# Minibinder substitutions against a short chain dehydrogenase

The target was a short chain dehydrogenase from Hypocreomycetidae.

Target sequence: MENTSGDLQLQFDGRVAAITGGAQGMGREHAILLGKRGARIVVNDLDGEGAESTAEAIRVAGGEAVVVHGSIAQKEVAQTVVEVAIATWGRIDIVINNAGIEIKKPFLDFTDEDFSRMMAVHVWGSWMLTQLAWPHMRKQKYGRVLMVLSATIAGMPGYAAYTVAKGALFGLGRTLAVEGQADGITVNMFGPFANTAMARQIDAR

Starting binder sequence: MILFYKELNDKYVVFFVENSDGSVAYVVSKEDREEVRRSGGNDPRLLRRLQSKVKFTEEEKAELMDIVILLALYF

Predicted structure:
Amino acid sequence: MENTSGDLQLQFDGRVAAITGGAQGMGREHAILLGKRGARIVVNDLDGEGAESTAEAIRVAGGEAVVVHGSIAQKEVAQTVVEVAIATWGRIDIVINNAGIEIKKPFLDFTDEDFSRMMAVHVWGSWMLTQLAWPHMRKQKYGRVLMVLSATIAGMPGYAAYTVAKGALFGLGRTLAVEGQADGITVNMFGPFANTAMARQIDAR
Amino acid sequence: MILFYKELNDKYVVFFVENSDGSVAYVVSKEDREEVRRSGGNDPRLLRRLQSKVKFTEEEKAELMDIVILLALYF
């Protein structure tokens, strides 16, 4: 029977993490959290000023961070995120796929471009970044990938394209979790409103 | 199978499990901890039901998100 005391202070000294969508919200919060616990952070966001604000908050707390400004939907940006982690600190240990956009419309009002944009940012961006980091994680025999999901995959009016993208991340994450086991790579899916008690509270808002 | 668990504040316990739902974190009330332990984390319907009884404030949600993410990335 497992028994974690709950008293351990989890530290990430020596780990390098890349976080997409790190300019605000959960991405910012978790970048700062990891930075405070010793991780070195690559902060990626389309909002360069916001990403720099996150990086500065990490530095003020005594941590290290660098910014990669650009859309993760662009392969060159995903390449730069990994290259910067390697060039600066020699490794990439943690990838948090948090970047995303929301488009809320009745199903019939979604355009092909709406769908393509959702897929590009959420799915293609996460795919590219994770795939580029994967060889490094394999060599290190250590990797942690987090797919940020949403409770809307349980069904919420207006979110058809968003839920498709998040459902795709769920499927990708499950497959990569299996593939990574032998190399010390874990892949977890995290959704504040997934099919959980927290997900059922969405409608009460 | 329970991979590990951690008490959050005086009210909740986070279980990180591997079962037919995959690798999933469940947050349950502290009084339900032993029921989850007895199941070995192998009954996802039980876990989902026990988690469904929990109602979080927005502050509690934020704290739990931080803890769950730290556990997922550390272990």

All structures and binding effects described here came from computation, not measurement.

## V68W/F75E

With V68W/F75E, binding was expected to decrease relative to the starting design, the initial lead. Binder V68, in helix 3, had rested against target F190, while the backbone of terminal F75 hydrogen-bonded to target R144. The variant could not be placed reliably, so crowding by tryptophan and an unwelcome charge were only possible explanations.

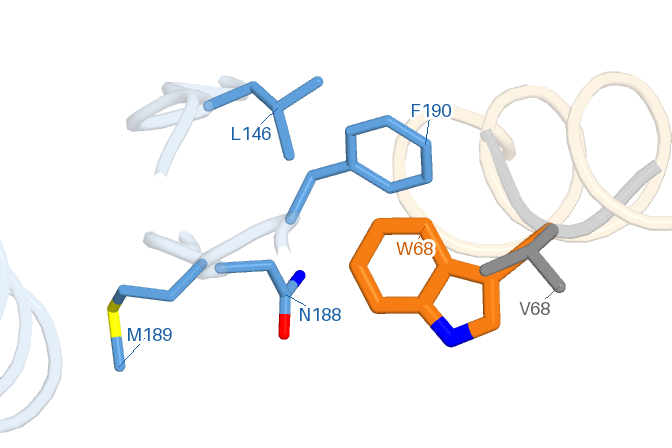
V68W near target M189 and F190, with the old side chain gray, the new one orange and target residues blue. Each close-up shows one of several predicted models, with close polar atoms joined by dashes; the text follows the consensus of the predictions, so the two can differ.

## Y5Q/L70D

Y5Q/L70D was predicted to be detrimental relative to the current lead. Binder Y5, in strand 1, had no stable contact, but L70, in helix 3, lay against target F12, L33 and R37. No dependable pose emerged. Putting charged aspartate on that largely oily patch seemed the likelier problem.

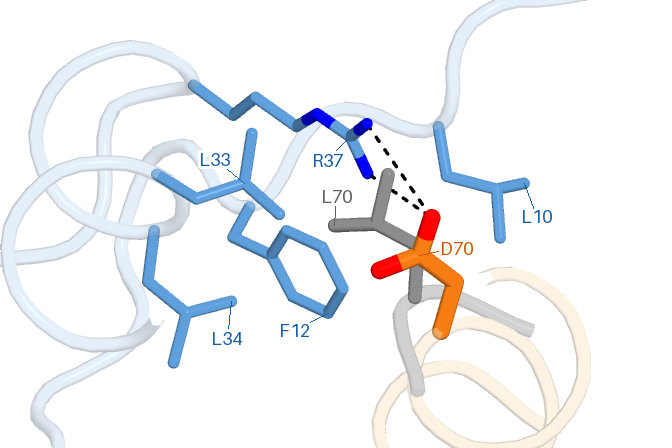
L70D beside target F12, L33 and R37.

## S20W/M65Y

After S20W/M65Y, the binder was expected to bind about as before. Its loop residue S20 had grazed target R174, and tryptophan found no lasting partner. In helix 3, Y65 kept methionine's contacts with target F190 and P192 and added M26 as the binder shifted, without evident benefit.

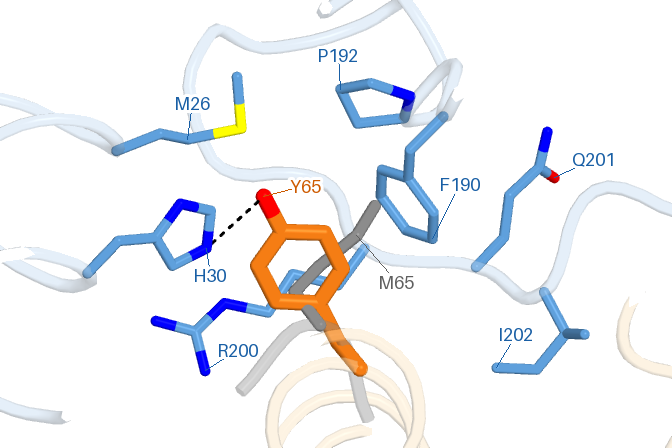
M65Y beside target M26, F190 and P192.

## K61Q/V68E

For predicted binding, K61Q/V68E was inconsequential. In helix 3, Q61 brushed target A194 and N195, where lysine had made no steady contact. E68 exchanged valine's packing against target F190 for a salt bridge with R200, and the shifted binder's F56 backbone bonded to target N195. These polar gains may have offset the lost packing.

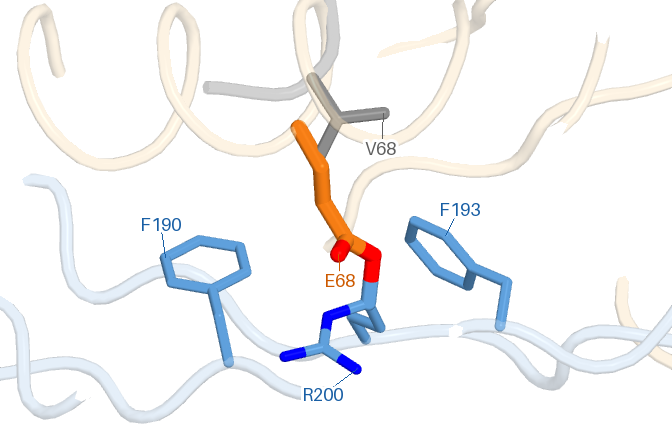
V68E with target F190, F193 and R200.

## Y5R/Q51E

With Y5R/Q51E, binding was expected to stay level with the current lead. Binder position 5 remained without a stable partner. In helix 2, Q51 had skimmed target A197, whereas E51 leaned on M198 in a shifted pose, apparently an exchange of little value.

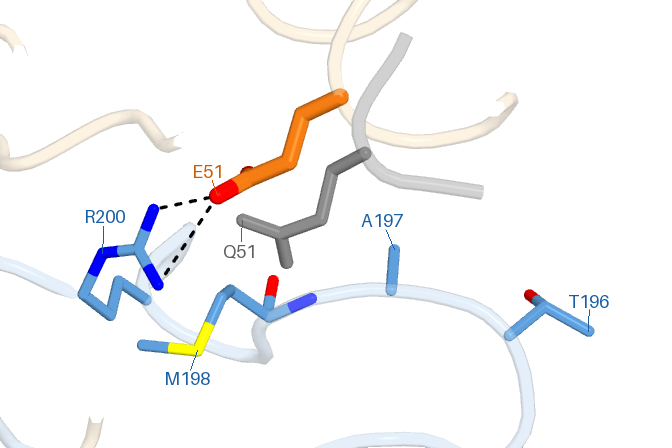
Q51E near target A197 and M198.

## L3M/F4N

L3M/F4N was computed to be detrimental to binding. Neither strand 1 residue had held a steady target contact, and the variant gave no trustworthy pose, so contacts did not explain the loss.

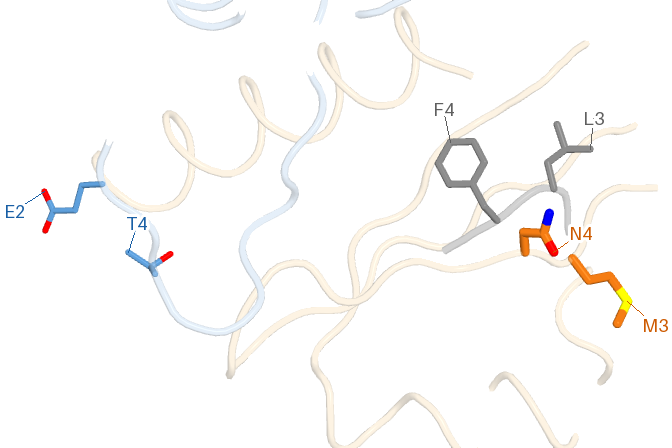
L3M and F4N near target E2 and T4.

## S23R/I69F

After S23R/I69F, the binder was predicted to bind tighter, and this variant became the current lead. In helix 3, I69 had touched target H30 and F190. Phenylalanine kept both and reached L34, I96 and L146, plausibly filling a hydrophobic pocket more completely. In strand 3, R23 lost serine's faint contact with target N188.

The pose also shifted: binder L64, V68 and L70 gained packing, while A72 lost its packing against target N188 and F75 its bond to target R144. Neither substitution was tested alone.

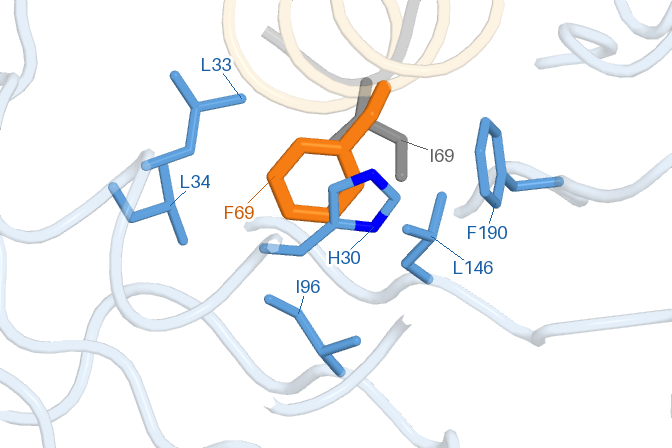
I69F among target H30, L34, I96, L146 and F190.

## V24M/L73P

For modelled binding, V24M/L73P was very harmful. Binder V24, in strand 3, had only grazed target A199 and R200. L73, however, had nestled among target F12, L34, I94, I96 and L146, its backbone bonded to R144. No reliable pose remained. Proline lacks both leucine's reach and a backbone amide hydrogen, so it probably sacrificed packing and distorted helix 3.

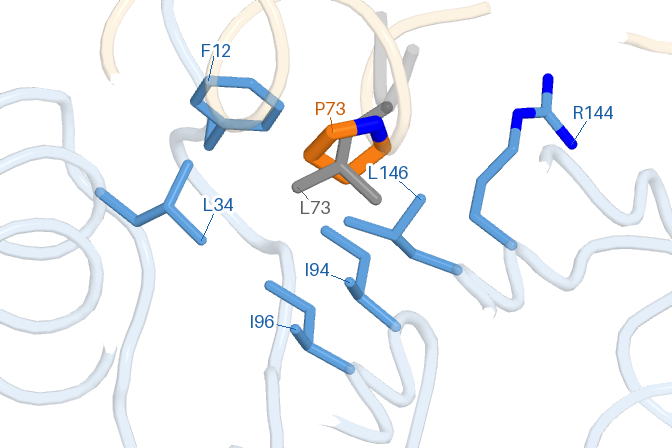
L73P among target F12, L34, I94, I96, R144 and L146.

## L64F/V68Y

With L64F/V68Y, binding was expected to increase, and both helix 3 substitutions joined the current lead. F64 lost leucine's contact with target A197, while Y68 retained valine's partner, target F190, in a shifted pose. Packing between aromatic rings may have helped, though the contacts alone did not settle the cause.

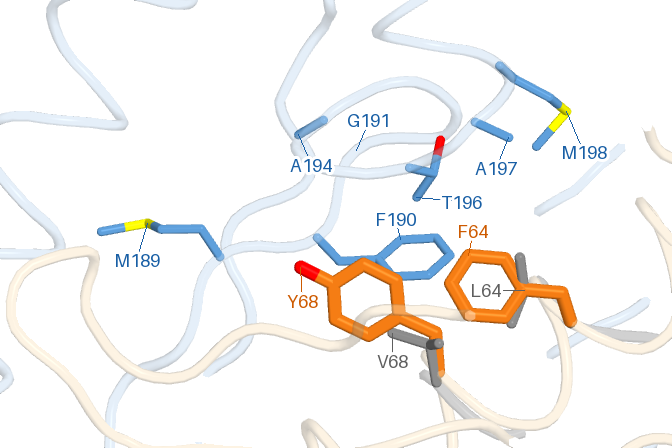
L64F and V68Y near target F190 and A197.

## D21E/F69Y

D21E/F69Y was predicted to be detrimental relative to the current lead. Binder loop residue E21 turned a faint contact with target R174 into a backbone hydrogen bond. Y69 stayed in the pocket but lost target I96. As the pose moved, binder D66 lost its bond to target H30, and L73 its contact with target I94. Tyrosine's hydroxyl may have been costly to bury among oily side chains.

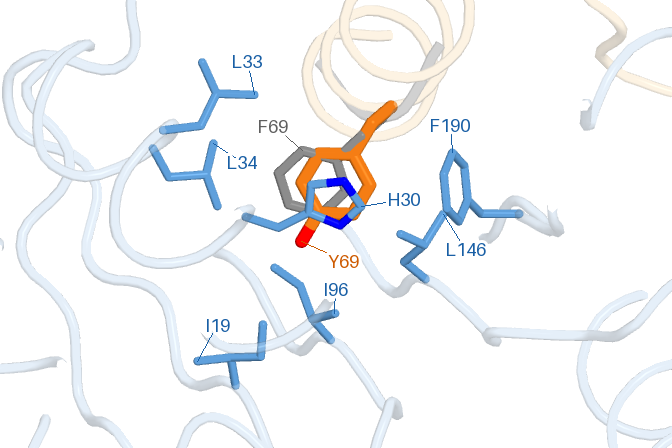
F69Y among target H30, L34, I96, L146 and F190.

## Y5E/F69L

After Y5E/F69L, predicted binding was about unchanged. E5 lost tyrosine's contact with target T4, and the smaller L69 kept target H30, L34 and F190 but not I96 or L146. The shifted binder traded other contacts too, gaining a salt bridge from its R48 to target D203. Leucine preserved the pocket's nonpolar chemistry, and gains elsewhere may have compensated for its shorter reach.

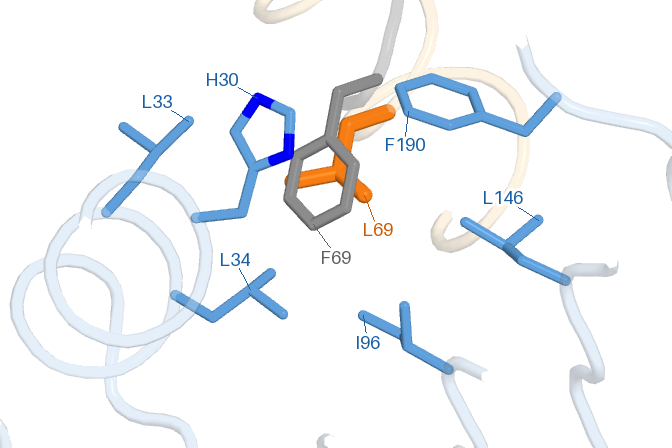
F69L among target H30, L34, I96, L146 and F190.

## F4G/V24Q

For computed binding, F4G/V24Q was beneficial, and it became the current lead. Binder F4 had packed against target L8, and V24 against target N195; their replacements made only glancing contacts. The gains appeared next door, where binder Y5 settled against target G6 and D7, and binder K6 bonded to the backbone of target L8. Removing a bulky ring may have let strand 1 fit this loop better, although V24Q could also have contributed.

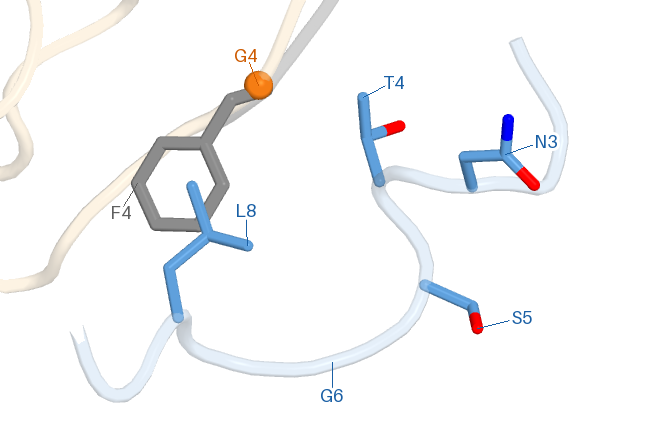
F4G beside target T4, G6 and L8.

## I2A/R45I

With I2A/R45I, binding was expected to match the current lead. In strand 1, A2 lost a marginal contact with target T4, and position 45 in helix 2 had no steady partner either way. New contacts elsewhere, including a hydrogen bond from binder Q51 to target N195, brought no apparent advantage.

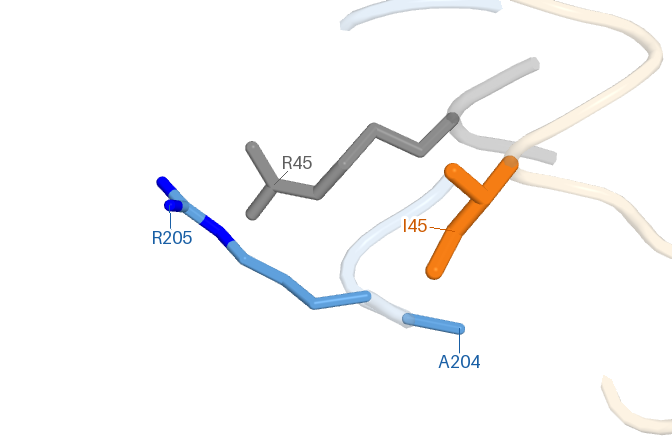
R45I with target A204 and R205.

## S52R/L70E

S52R/L70E was modelled as detrimental to binding. In helix 2, R52 brushed target Q201, where serine had no stable contact. E70 formed a salt bridge with target R37 and kept L10 and L33, but lost F12, as did binder Y74. Binder K6 lost its bond to target L8 and sat near the like charge of R37. As with aspartate earlier, an acid seemed a poor replacement for leucine here, even with a charged partner.

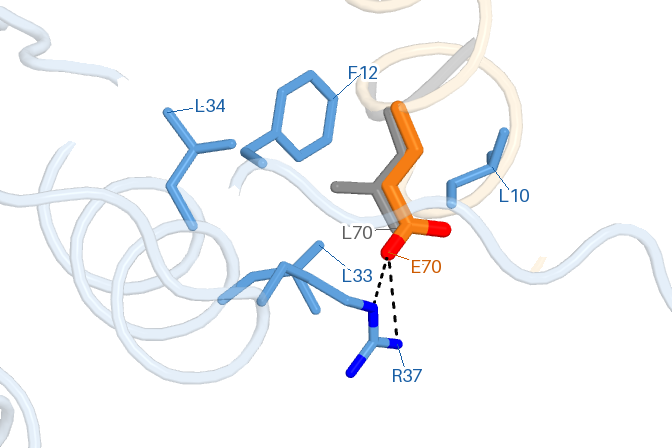
L70E beside target L10, F12, L33 and R37.

## Q51S/M65R

After Q51S/M65R, the binder was predicted to bind far more loosely. Its S51 gained a backbone hydrogen bond to target Q201, replacing a faint contact with A194. R65 only grazed target F190, where methionine had packed, and binder D66 lost its bond to target H30 as the pose shifted. Since tyrosine had been tolerated at 65, charge beside F190 was a plausible cause, one that new contacts from binder V14 and Q24 did not offset.

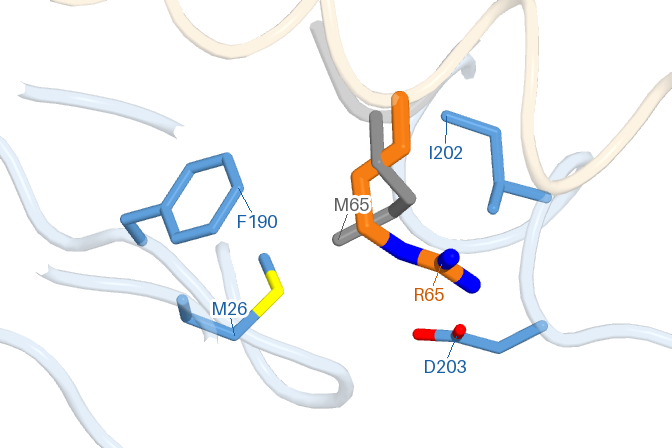
M65R near target F190, I202 and D203.

## Y5L/Y68F

For predicted binding, Y5L/Y68F was severely harmful. Binder Y5 had bonded to the backbone of target S5 and lain along S5, G6 and D7; leucine merely skimmed T4. F68 left target F190 for M198 and I202, and the shifted binder lost its D66 bond to target H30. Both substitutions removed a hydroxyl, but their effects could not be separated, and earlier leads had tolerated replacements at each position.

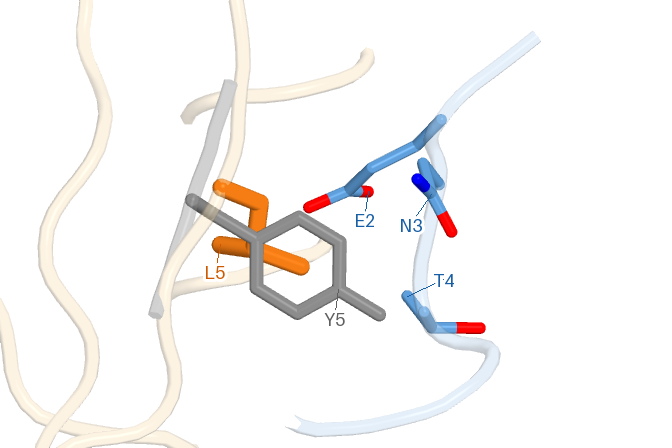
Y5L near target E2, N3 and T4, with the old binder laid onto the new pose.

## The final design

The best design overall carried F4G/S23R/V24Q/L64F/V68Y/I69F. It was predicted to bind far better than the start, with a confidently modelled interface.

Final binder sequence: MILGYKELNDKYVVFFVENSDGRQAYVVSKEDREEVRRSGGNDPRLLRRLQSKVKFTEEEKAEFMDIYFLLALYF

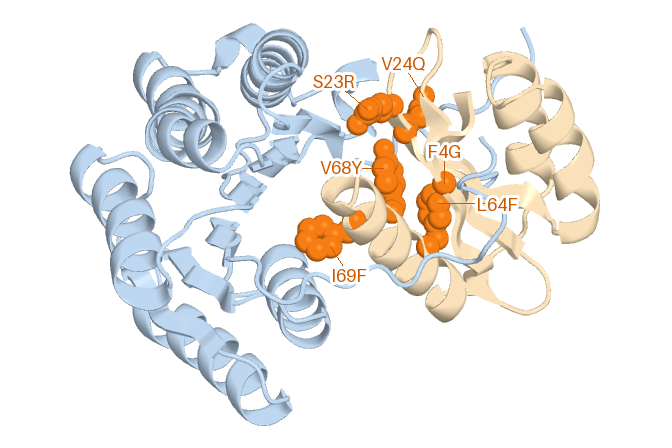
The final complex, with the target pale blue, the binder pale orange and side chains that differ from the start as orange spheres.

## What the target wanted

The predictions favored a hydrophobic face on binder helix 3. Phenylalanine at 69 and leucine at 73 shared the pocket around target L34, I96 and L146, with leucine tolerated at 69. Binder L70, L71 and Y74 covered the patch around target L10 and F12, while methionine at 65 and tyrosine at 68 met target F190.

Polar contacts framed this core. Binder D66 bonded to target H30, and the binder's terminal backbone to target R144, T186 and N188. Beside a small residue at 4, binder Y5, K6 and E7 held the target's N-terminal loop, with K6 forming a salt bridge to target D7.

With the caution that substitutions came in pairs, the predictions disfavored acids at 70, arginine at 65, tryptophan at 68, tyrosine at 69, proline at 73, and replacing the tyrosines at 5 and 68 together.